Fitting a helical minibinder to a WXG100 family protein

The site posed a problem of mixed chemistry. On this WXG100 family type VII secretion target, large tryptophan rings lay among acidic and basic side chains, so a partner had to cover nonpolar surface while accommodating the charges around it. Every structure and binding change described here was predicted by computation, not measured.

Target sequence: MESELSDVRDELIELQQATDEAHAELTRLQEELGDAAQWTEEQHVTWRDAWEDAREPWWLLDTALEHYSDTIGLDRDELEAMVQKAAGHVPPPVED

Starting binder, 87 residues: SEEEEREKLEKKLKNFKDELDWVKKDRKEFVERAEERIEEIEESGGPSAERRIANVREFMKEFINWEEEYEEALEEEIEEVEEALAQ

Predicted structure:
């Protein structure tokens, strides 16, 4: 039981890290490449590929969080918070 | 030469317009997928439905903000190229 939860947690942490790394790659590319108007054709393709790559890990993470919270009976929000903390995720600014 | 410069500007303009079309299409498809997910969560319900919907909306906001910045940059450069070609 504890081992199964630990395995689920590790898989979710990997997904969270992949999502965060893809987001960081987009940010890095935006800073590296500068103004989009000055990009070469190759740079546009590079950014588009990174953009497309960044979407899928998030969808996979969302689906996995829902699946495992349902399967284990653990609160989705508690699972997500635990995964984010373990992955080193920096949450967006709190609005309220 | 002016001819070479104009040809470069026209190709640049086409590339920017093509990329702008891609961004608009991609955003529409992304929003549709996210809204479908929200509807699925609403239909299934459950104790964390509101938080899960908020998570989808936060995800949408982040990616839409990136596309909006890219779109604005493309539109500004399209305007600059069109002004240059009009001279």
């Amino acid at each position: 039981m504890e081992s199964e939860l630990s395995d689920v947690r590790d898989e979710l942490i990997e997904l969270q890290q992949a999502t965060d790394e893809a987001h960081a790659e987009l940010t890095r590319l935006q800073e590296e490449l500068g103004d989009a108007a000055q990009w070469t054709e190759e740079q546009h393709v590079t950014w588009r590929d990174a953009w497309e790559d960044a979407r899928e890990p998030w969808w996979l993470l969302d689906t996995a969080l829902e699946h495992y919270s349902d399967t284990i009976g653990l609160d989705r929000d508690e699972l997500e918070a635990m995964v984010q903390k373990a992955a080193g995720h920096v949450p967006p600014p709190v609005e309220d | 030469s002016e001819e070479e410069e104009r040809e470069k500007l026209e190709k640049k303009l086409k590339n920017f317009k093509d990329e702008l079309d891609w961004v608009k299409k991609d955003r529409k498809e992304f929003v549709e997928r996210a809204e479908e997910r929200i509807e699925e969560i609403e239909e299934s319900g459950g104790p964390s439905a509101e938080r899960r919907i908020a998570n989808v909306r936060e995800f949408m906001k982040e990616f839409i903000n990136w596309e909006e910045e890219y779109e604005e940059a493309l539109e500004e450069e399209i305007e600059e190229v069109e002004e240059a070609l009009a001279q």

Each trial mutated the binder and was compared with the parent sequence, the best design up to then. Residues named as contact partners belong to the target.

The starting binder had no reliably predicted placement, so its contacts were unknown. Trial 1 put lysine in place of Arg37 on helix 1. The variant was predicted to bind the target as well as the parent sequence. The mutation kept the positive charge, left the placement unresolved and was not retained.

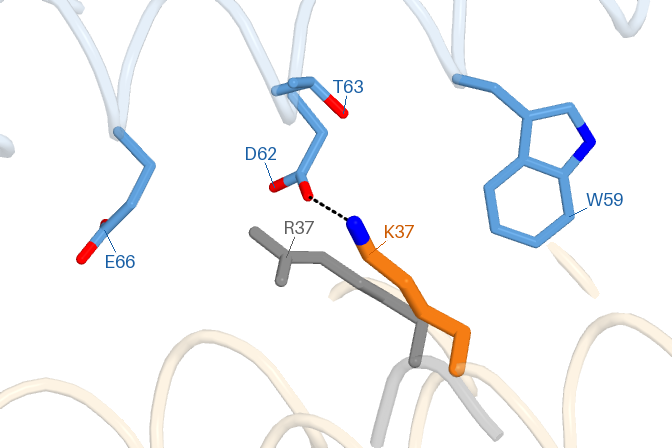
Lysine in place of Arg37 near target Trp59, Asp62, Thr63 and Glu66, with the old side chain gray, the new orange and the target's residues blue. The close-ups each come from a single predicted structure, whose polar contacts are dashed; the description keeps to bonds found in a majority of the models.

Trial 2 put lysines in place of Trp22 and Glu32 on helix 1, neither with known contacts. Modelling suggested unchanged binding. The added positive charge produced no credible complex, and the parent sequence stood.

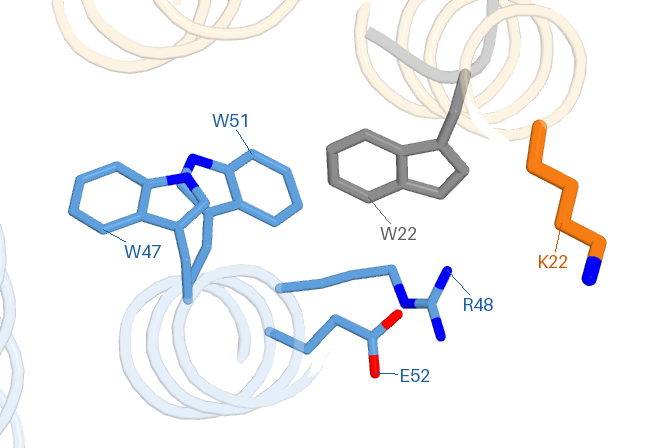
Lysine in place of Trp22, with target Trp47, Arg48, Trp51 and Glu52.

Trial 3 put alanine in place of Glu69 on helix 2, also without known partners. The calculation showed no change in affinity. The placement stayed uncertain, and the mutation was dropped.

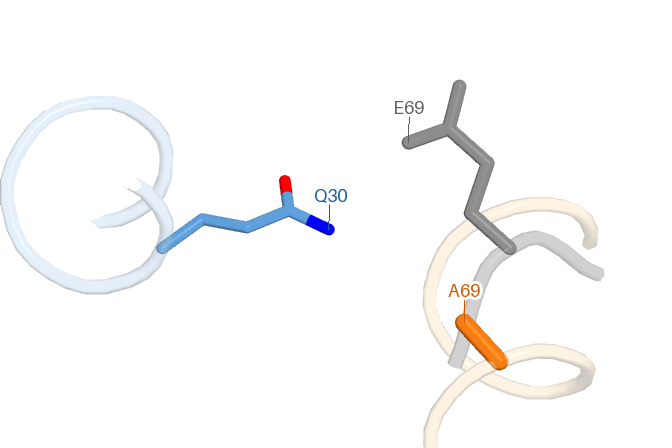
Alanine in place of Glu69, with target Gln30.

Trial 4 put valine in place of Ala34 on helix 1, and alanine and leucine in place of Glu58 and Glu62 on helix 2. This variant was a worse predicted binder and was discarded. With neither design reliably docked, contacts could not explain why.

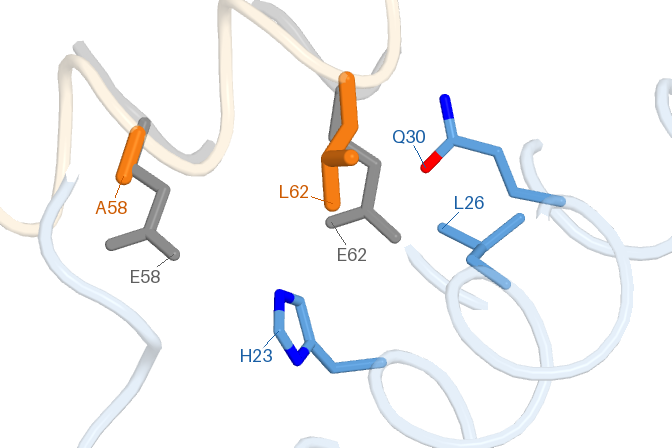
Leucine and alanine in place of Glu62 and Glu58, the old binder overlaid on the new pose, with target His23, Leu26 and Gln30.

Trial 5 put glutamine in place of Asn55 on helix 2, still with no contacts to go on. Modelling suggested better binding, and the variant became the parent sequence. A defined complex emerged, with Gln55 hydrogen-bonded to the target's Glu80. The extra methylene probably gave the amide the necessary reach, and glutamine also suits a helix better than asparagine.

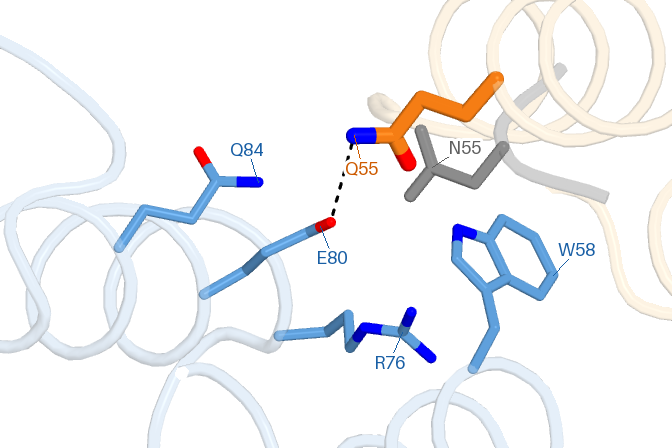
Glutamine in place of Asn55, with target Trp58, Arg76, Glu80 and Gln84.

Trial 6 put lysine in place of Phe30, which lay against the target's Arg55 and Trp59, and tryptophan in place of Phe63, which met Trp51, Ala54 and Arg55. The computed result was a large loss in affinity, and the complex became uncertain. A charge near Arg55 or an oversized ring could each have been responsible. Neither was kept.

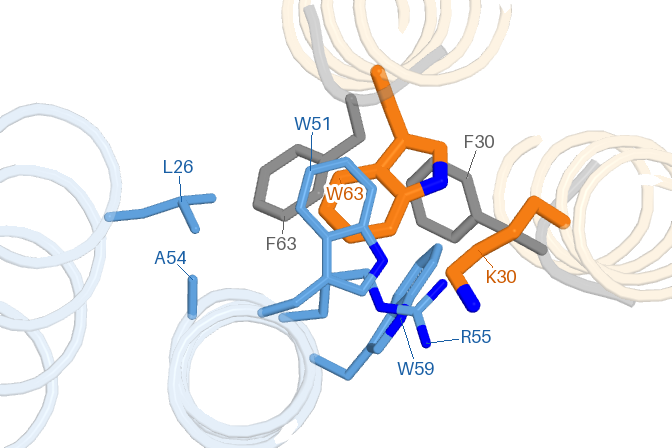
Tryptophan and lysine in place of Phe63 and Phe30, overlaid on the earlier pose, with target Trp51, Arg55 and Trp59.

Trial 7 put leucine in place of Trp66, which covered the target's His23, Leu26, Gln30 and Trp51, and glycine in place of Ala73, which touched Ala36. Predicted binding matched that of the parent sequence, which stayed. Leucine retained Leu26 and made a backbone hydrogen bond with Gln30, while glycine only grazed the target. The binder's Phe63 picked up His23, perhaps offsetting the missing indole.

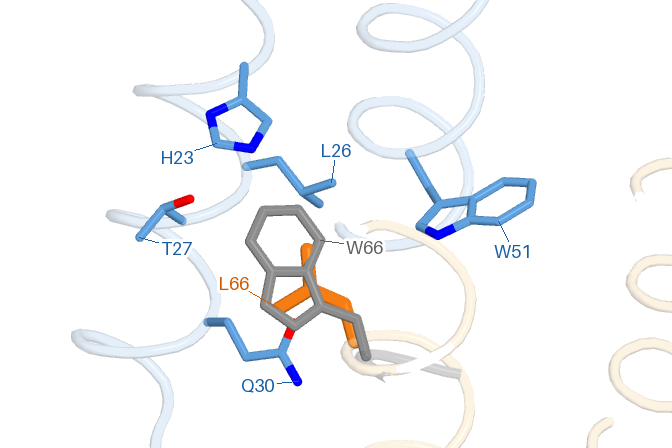
Leucine in place of Trp66, with target His23, Leu26, Gln30 and Trp51.

Trial 8 put glutamate in place of Arg52, alanine in place of Glu67 and leucine in place of Tyr70. The arginine had paired with the target's Glu66, the glutamate had hydrogen-bonded to Trp51, and the tyrosine had sat among Ala36, Trp39, His44 and Trp47. Modelling suggested poorer binding, with no dependable placement, and the set was dropped. Turning a salt bridge into a repulsion was one plausible cause.

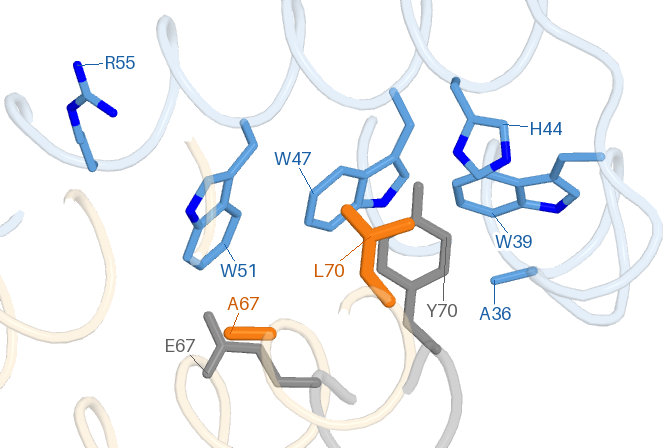
Leucine and alanine in place of Tyr70 and Glu67, with target Trp39, His44, Trp47 and Trp51.

Trial 9 put glutamate in place of Phe16, glycine in place of Arg33 and lysine in place of Arg51. These had contacted, respectively, the target's His44, its Glu56 and Trp59, and its Asp77 and Glu80. Computed affinity was about unchanged, so the parent sequence remained. The new glutamate and glycine made little contact, while lysine kept the Asp77 salt bridge. The lost interactions were apparently dispensable in this pose.

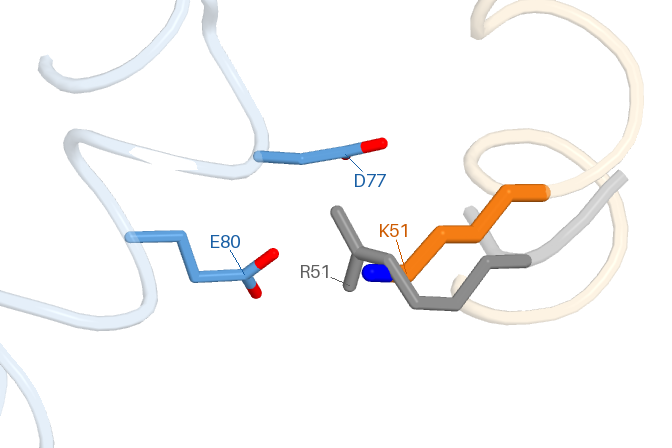
Lysine in place of Arg51, with target Asp77 and Glu80.

Trial 10 put isoleucine in place of Phe30, tyrosine in place of Arg37 and arginine in place of Phe59. All three had touched the target's Trp59, both rings had met Arg55, and Arg37 had paired with Asp62 and Glu66. The variant was a worse predicted binder and was set aside. Its placement was unresolved, possibly because aromatic packing and salt bridges were removed together.

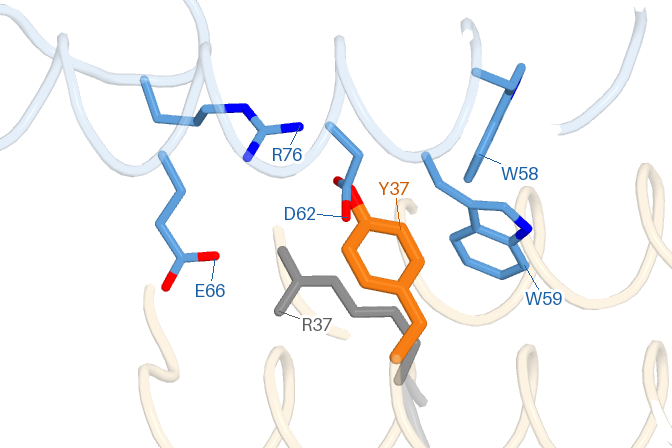
Tyrosine in place of Arg37, overlaid on the earlier pose, with target Trp59, Asp62 and Glu66.

Trial 11 put glutamate in place of Trp22, aspartate in place of Arg33 and leucine in place of Val56. The tryptophan had rested on the target's Arg48 and Trp51, the arginine on Glu56 and Trp59, and the valine had only brushed Trp58. Modelling suggested much better binding, and all three were carried forward. The binder shifted, and Leu56 now nestled against Trp58 and Trp59, while the two new acids made little contact. Leucine's longer reach offered a likely reason, though it was not tested alone.

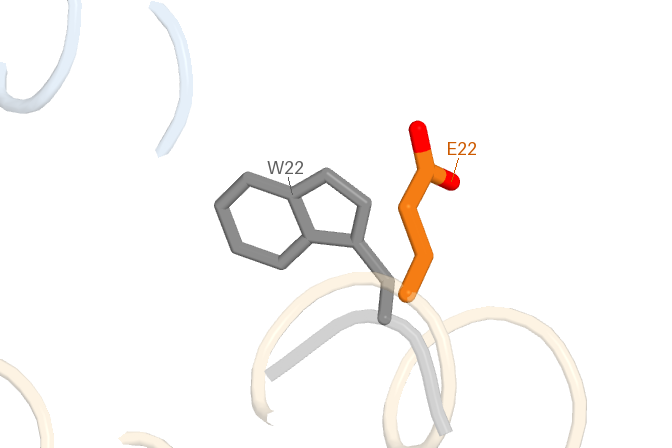
Glutamate in place of Trp22, the old binder overlaid on the new pose, with no target residue close enough to draw.

Trial 12 put lysine in place of Glu22, which had no persistent partner. The calculation showed a loss in affinity, so glutamate stayed. Lysine found no partner either, leaving contacts unable to explain the result. Longer-range repulsion from the target's Arg48 may have mattered once the binder had a defined pose.

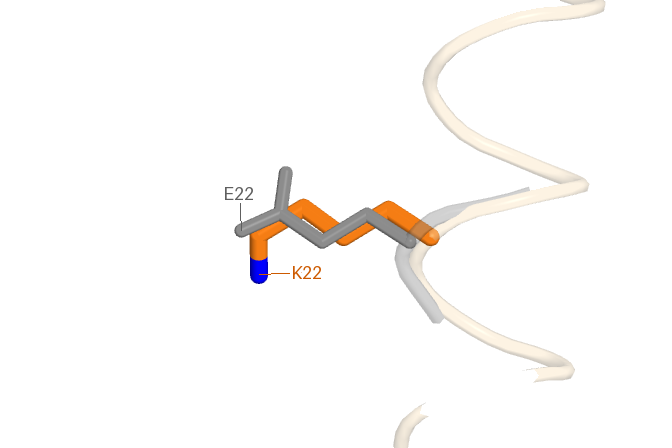
Lysine in place of Glu22, with no target residue close enough to draw.

Trial 13 put aspartate in place of Ser48, which skimmed the target's Arg76 and Asp77, and glutamine in place of Tyr70, which met Ala36, Trp39 and His44. The variant was predicted to bind less well and was rejected. The binder moved, and glutamine hydrogen-bonded to His44 and touched Trp47. The new aspartate lay near the target's Asp75 and Asp77, making repulsion a likely contributor.

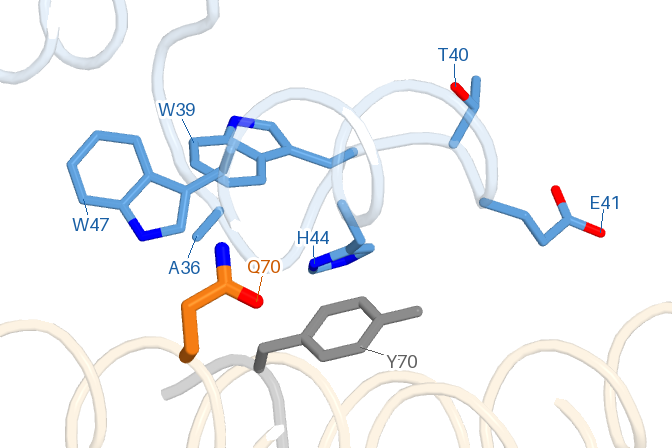
Glutamine in place of Tyr70, with target Ala36, Trp39, His44 and Trp47.

Trial 14 put glutamate in place of Arg51, which bridged the target's Asp77 and Glu80, and phenylalanine in place of Glu62, which lay on Trp51. Modelling suggested far poorer binding, with no trustworthy complex, and both were discarded. An acid facing two acids was the obvious suspect, although a nonpolar residue at binder position 62 had also featured in the predicted loss of trial 4.

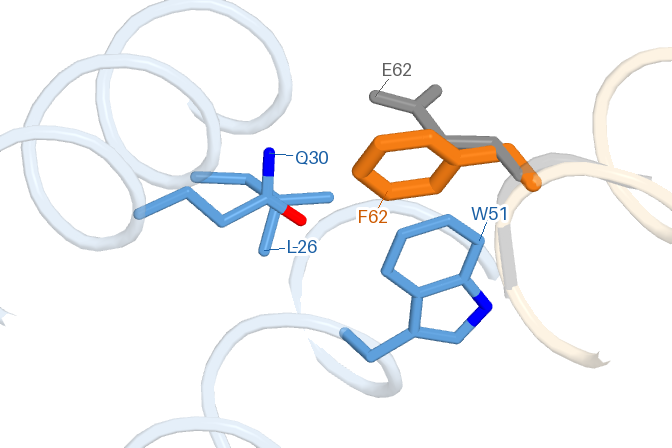
Phenylalanine in place of Glu62, overlaid on the earlier pose, with target Leu26, Gln30 and Trp51.

Trial 15 put glutamate in place of Asp33, which scarcely reached the target's Trp59, and glycine in place of Ala73, which touched Ala37. Computed affinity rose, and the pair entered the parent sequence. Glutamate now lay against Trp59, while glycine nearly lost contact. The longer acid may have helped, but the two effects were not separated.

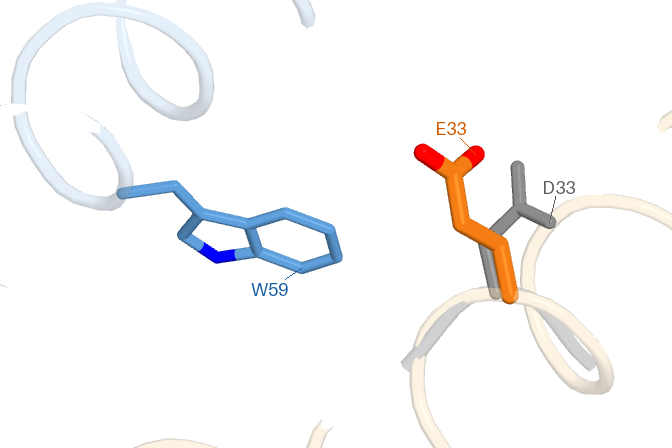
Glutamate in place of Asp33, with target Trp59.

Trial 16 put lysine in place of Arg37 and glutamines in place of Glu67 and Glu69. The arginine had engaged the target's Trp59, Asp62 and Thr63, Glu67 had engaged His44, Trp47 and Arg48, and Glu69 had sat near Asp35. The variant was about as good a predicted binder as the parent sequence and was not adopted. Lysine preserved the Asp62 salt bridge and Thr63 hydrogen bond, while the glutamines made little contact. Relief of repulsion at Asp35 perhaps balanced the lost Arg48 pairing.

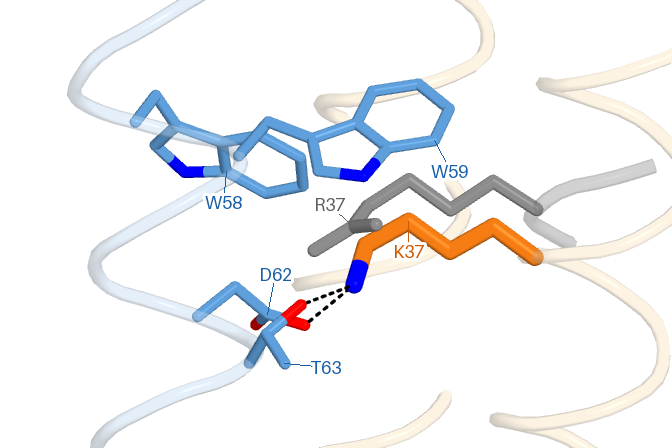
Lysine in place of Arg37, with target Trp58, Trp59, Asp62 and Thr63.

Trial 17 put lysine in place of Arg51, glutamine in place of Phe63 and alanine in place of Tyr70. The arginine had bridged the target's Asp77 and Glu80 close to Arg76, the phenylalanine had met Trp47, Arg48 and Trp51, and the tyrosine Trp39 and His44. Modelling suggested better binding, and all three were kept. In a shifted pose, lysine held both salt bridges without crowding Arg76, glutamine hydrogen-bonded to Arg55 and the Trp51 backbone, and alanine touched Trp51. Removing two bulky rings together may have let helix 2 reseat, though no single mutation could be credited.

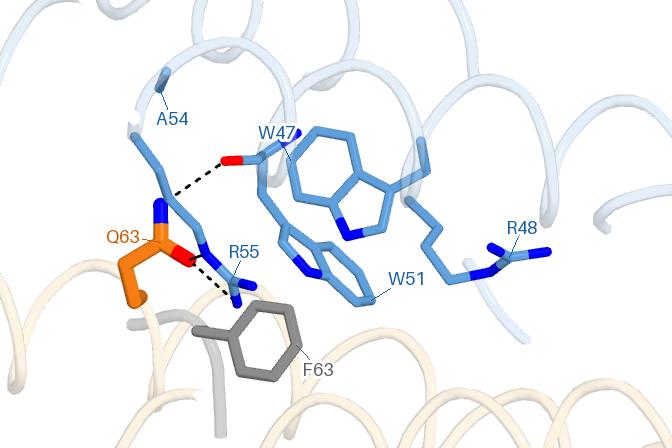
Glutamine in place of Phe63, with target Trp47, Arg48, Trp51 and Arg55.

Trial 18 put phenylalanine in place of Glu76, which rested on the target's Ala37. The calculation showed no change in affinity, and glutamate stayed. The ring reached only the same alanine, which probably offered too little surface to reward it.

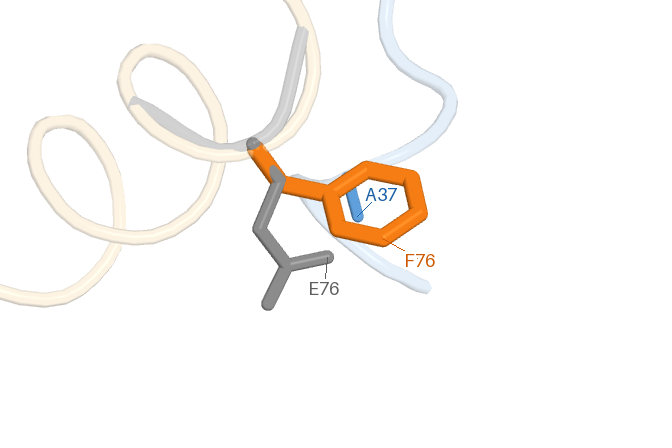
Phenylalanine in place of Glu76, with target Ala37.

Trial 19 put arginine in place of Lys12, tyrosine in place of Phe59 and glutamine in place of Glu67. The lysine had grazed the target's Glu41, the phenylalanine had met Arg55 and Trp58, and the glutamate had touched Trp51 and paired with Arg55. The variant was a worse predicted binder and was dropped. Arginine gained contact with Glu41 and glutamine a hydrogen bond to Trp47, but both tyrosine and glutamine lost Arg55, the likely cost.

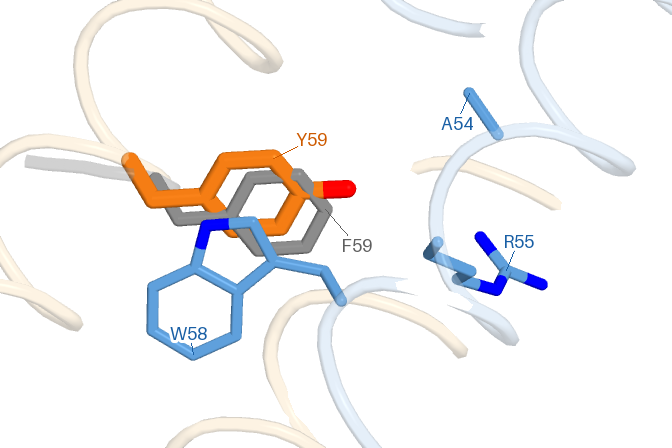
Tyrosine in place of Phe59, with target Ala54, Arg55 and Trp58.

The best design came from trial 17 and was predicted to bind far better than the start, with a confidently modelled interface. It carried Glu22, Glu33, Lys51, Gln55, Leu56, Gln63, Ala70 and Gly73.

Final sequence: SEEEEREKLEKKLKNFKDELDEVKKDRKEFVEEAEERIEEIEESGGPSAEKRIAQLREFMKEQINWEEEAEEGLEEEIEEVEEALAQ

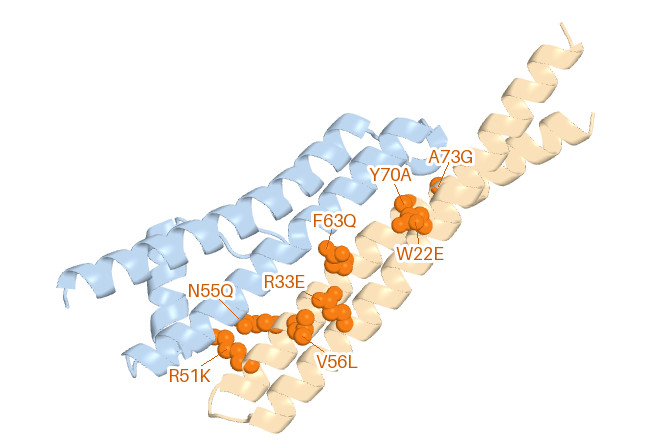
The final complex, target pale blue and binder pale orange, with side chains that differ from the start as orange spheres.

The predictions favored nonpolar cover for the target's Trp58 and Trp59, supplied by the binder's Phe30, Leu56 and Phe59. Around the target's Trp51 they favored a mixture of polar Gln63, small Ala70 and aromatic Trp66, although leucine was tolerated at that last position in an earlier pose.

They also favored matched charges. The binder's Lys51 faced the target's Asp77 and Glu80, with Gln55 adding a hydrogen bond, and its Arg52 faced Asp62 and Glu66. The binder's Glu19 and Glu22 paired with the target's Arg48, and its Asp26 and Glu67 with Arg55.

The changes to avoid, by these predictions, were lysine at binder position 22, acids at 48, 51 or 52, nonpolar residues at 62, tryptophan at 63, and replacement of Phe30 or Phe59. Only the first was tested alone, so the rest remained inferences from combined mutations.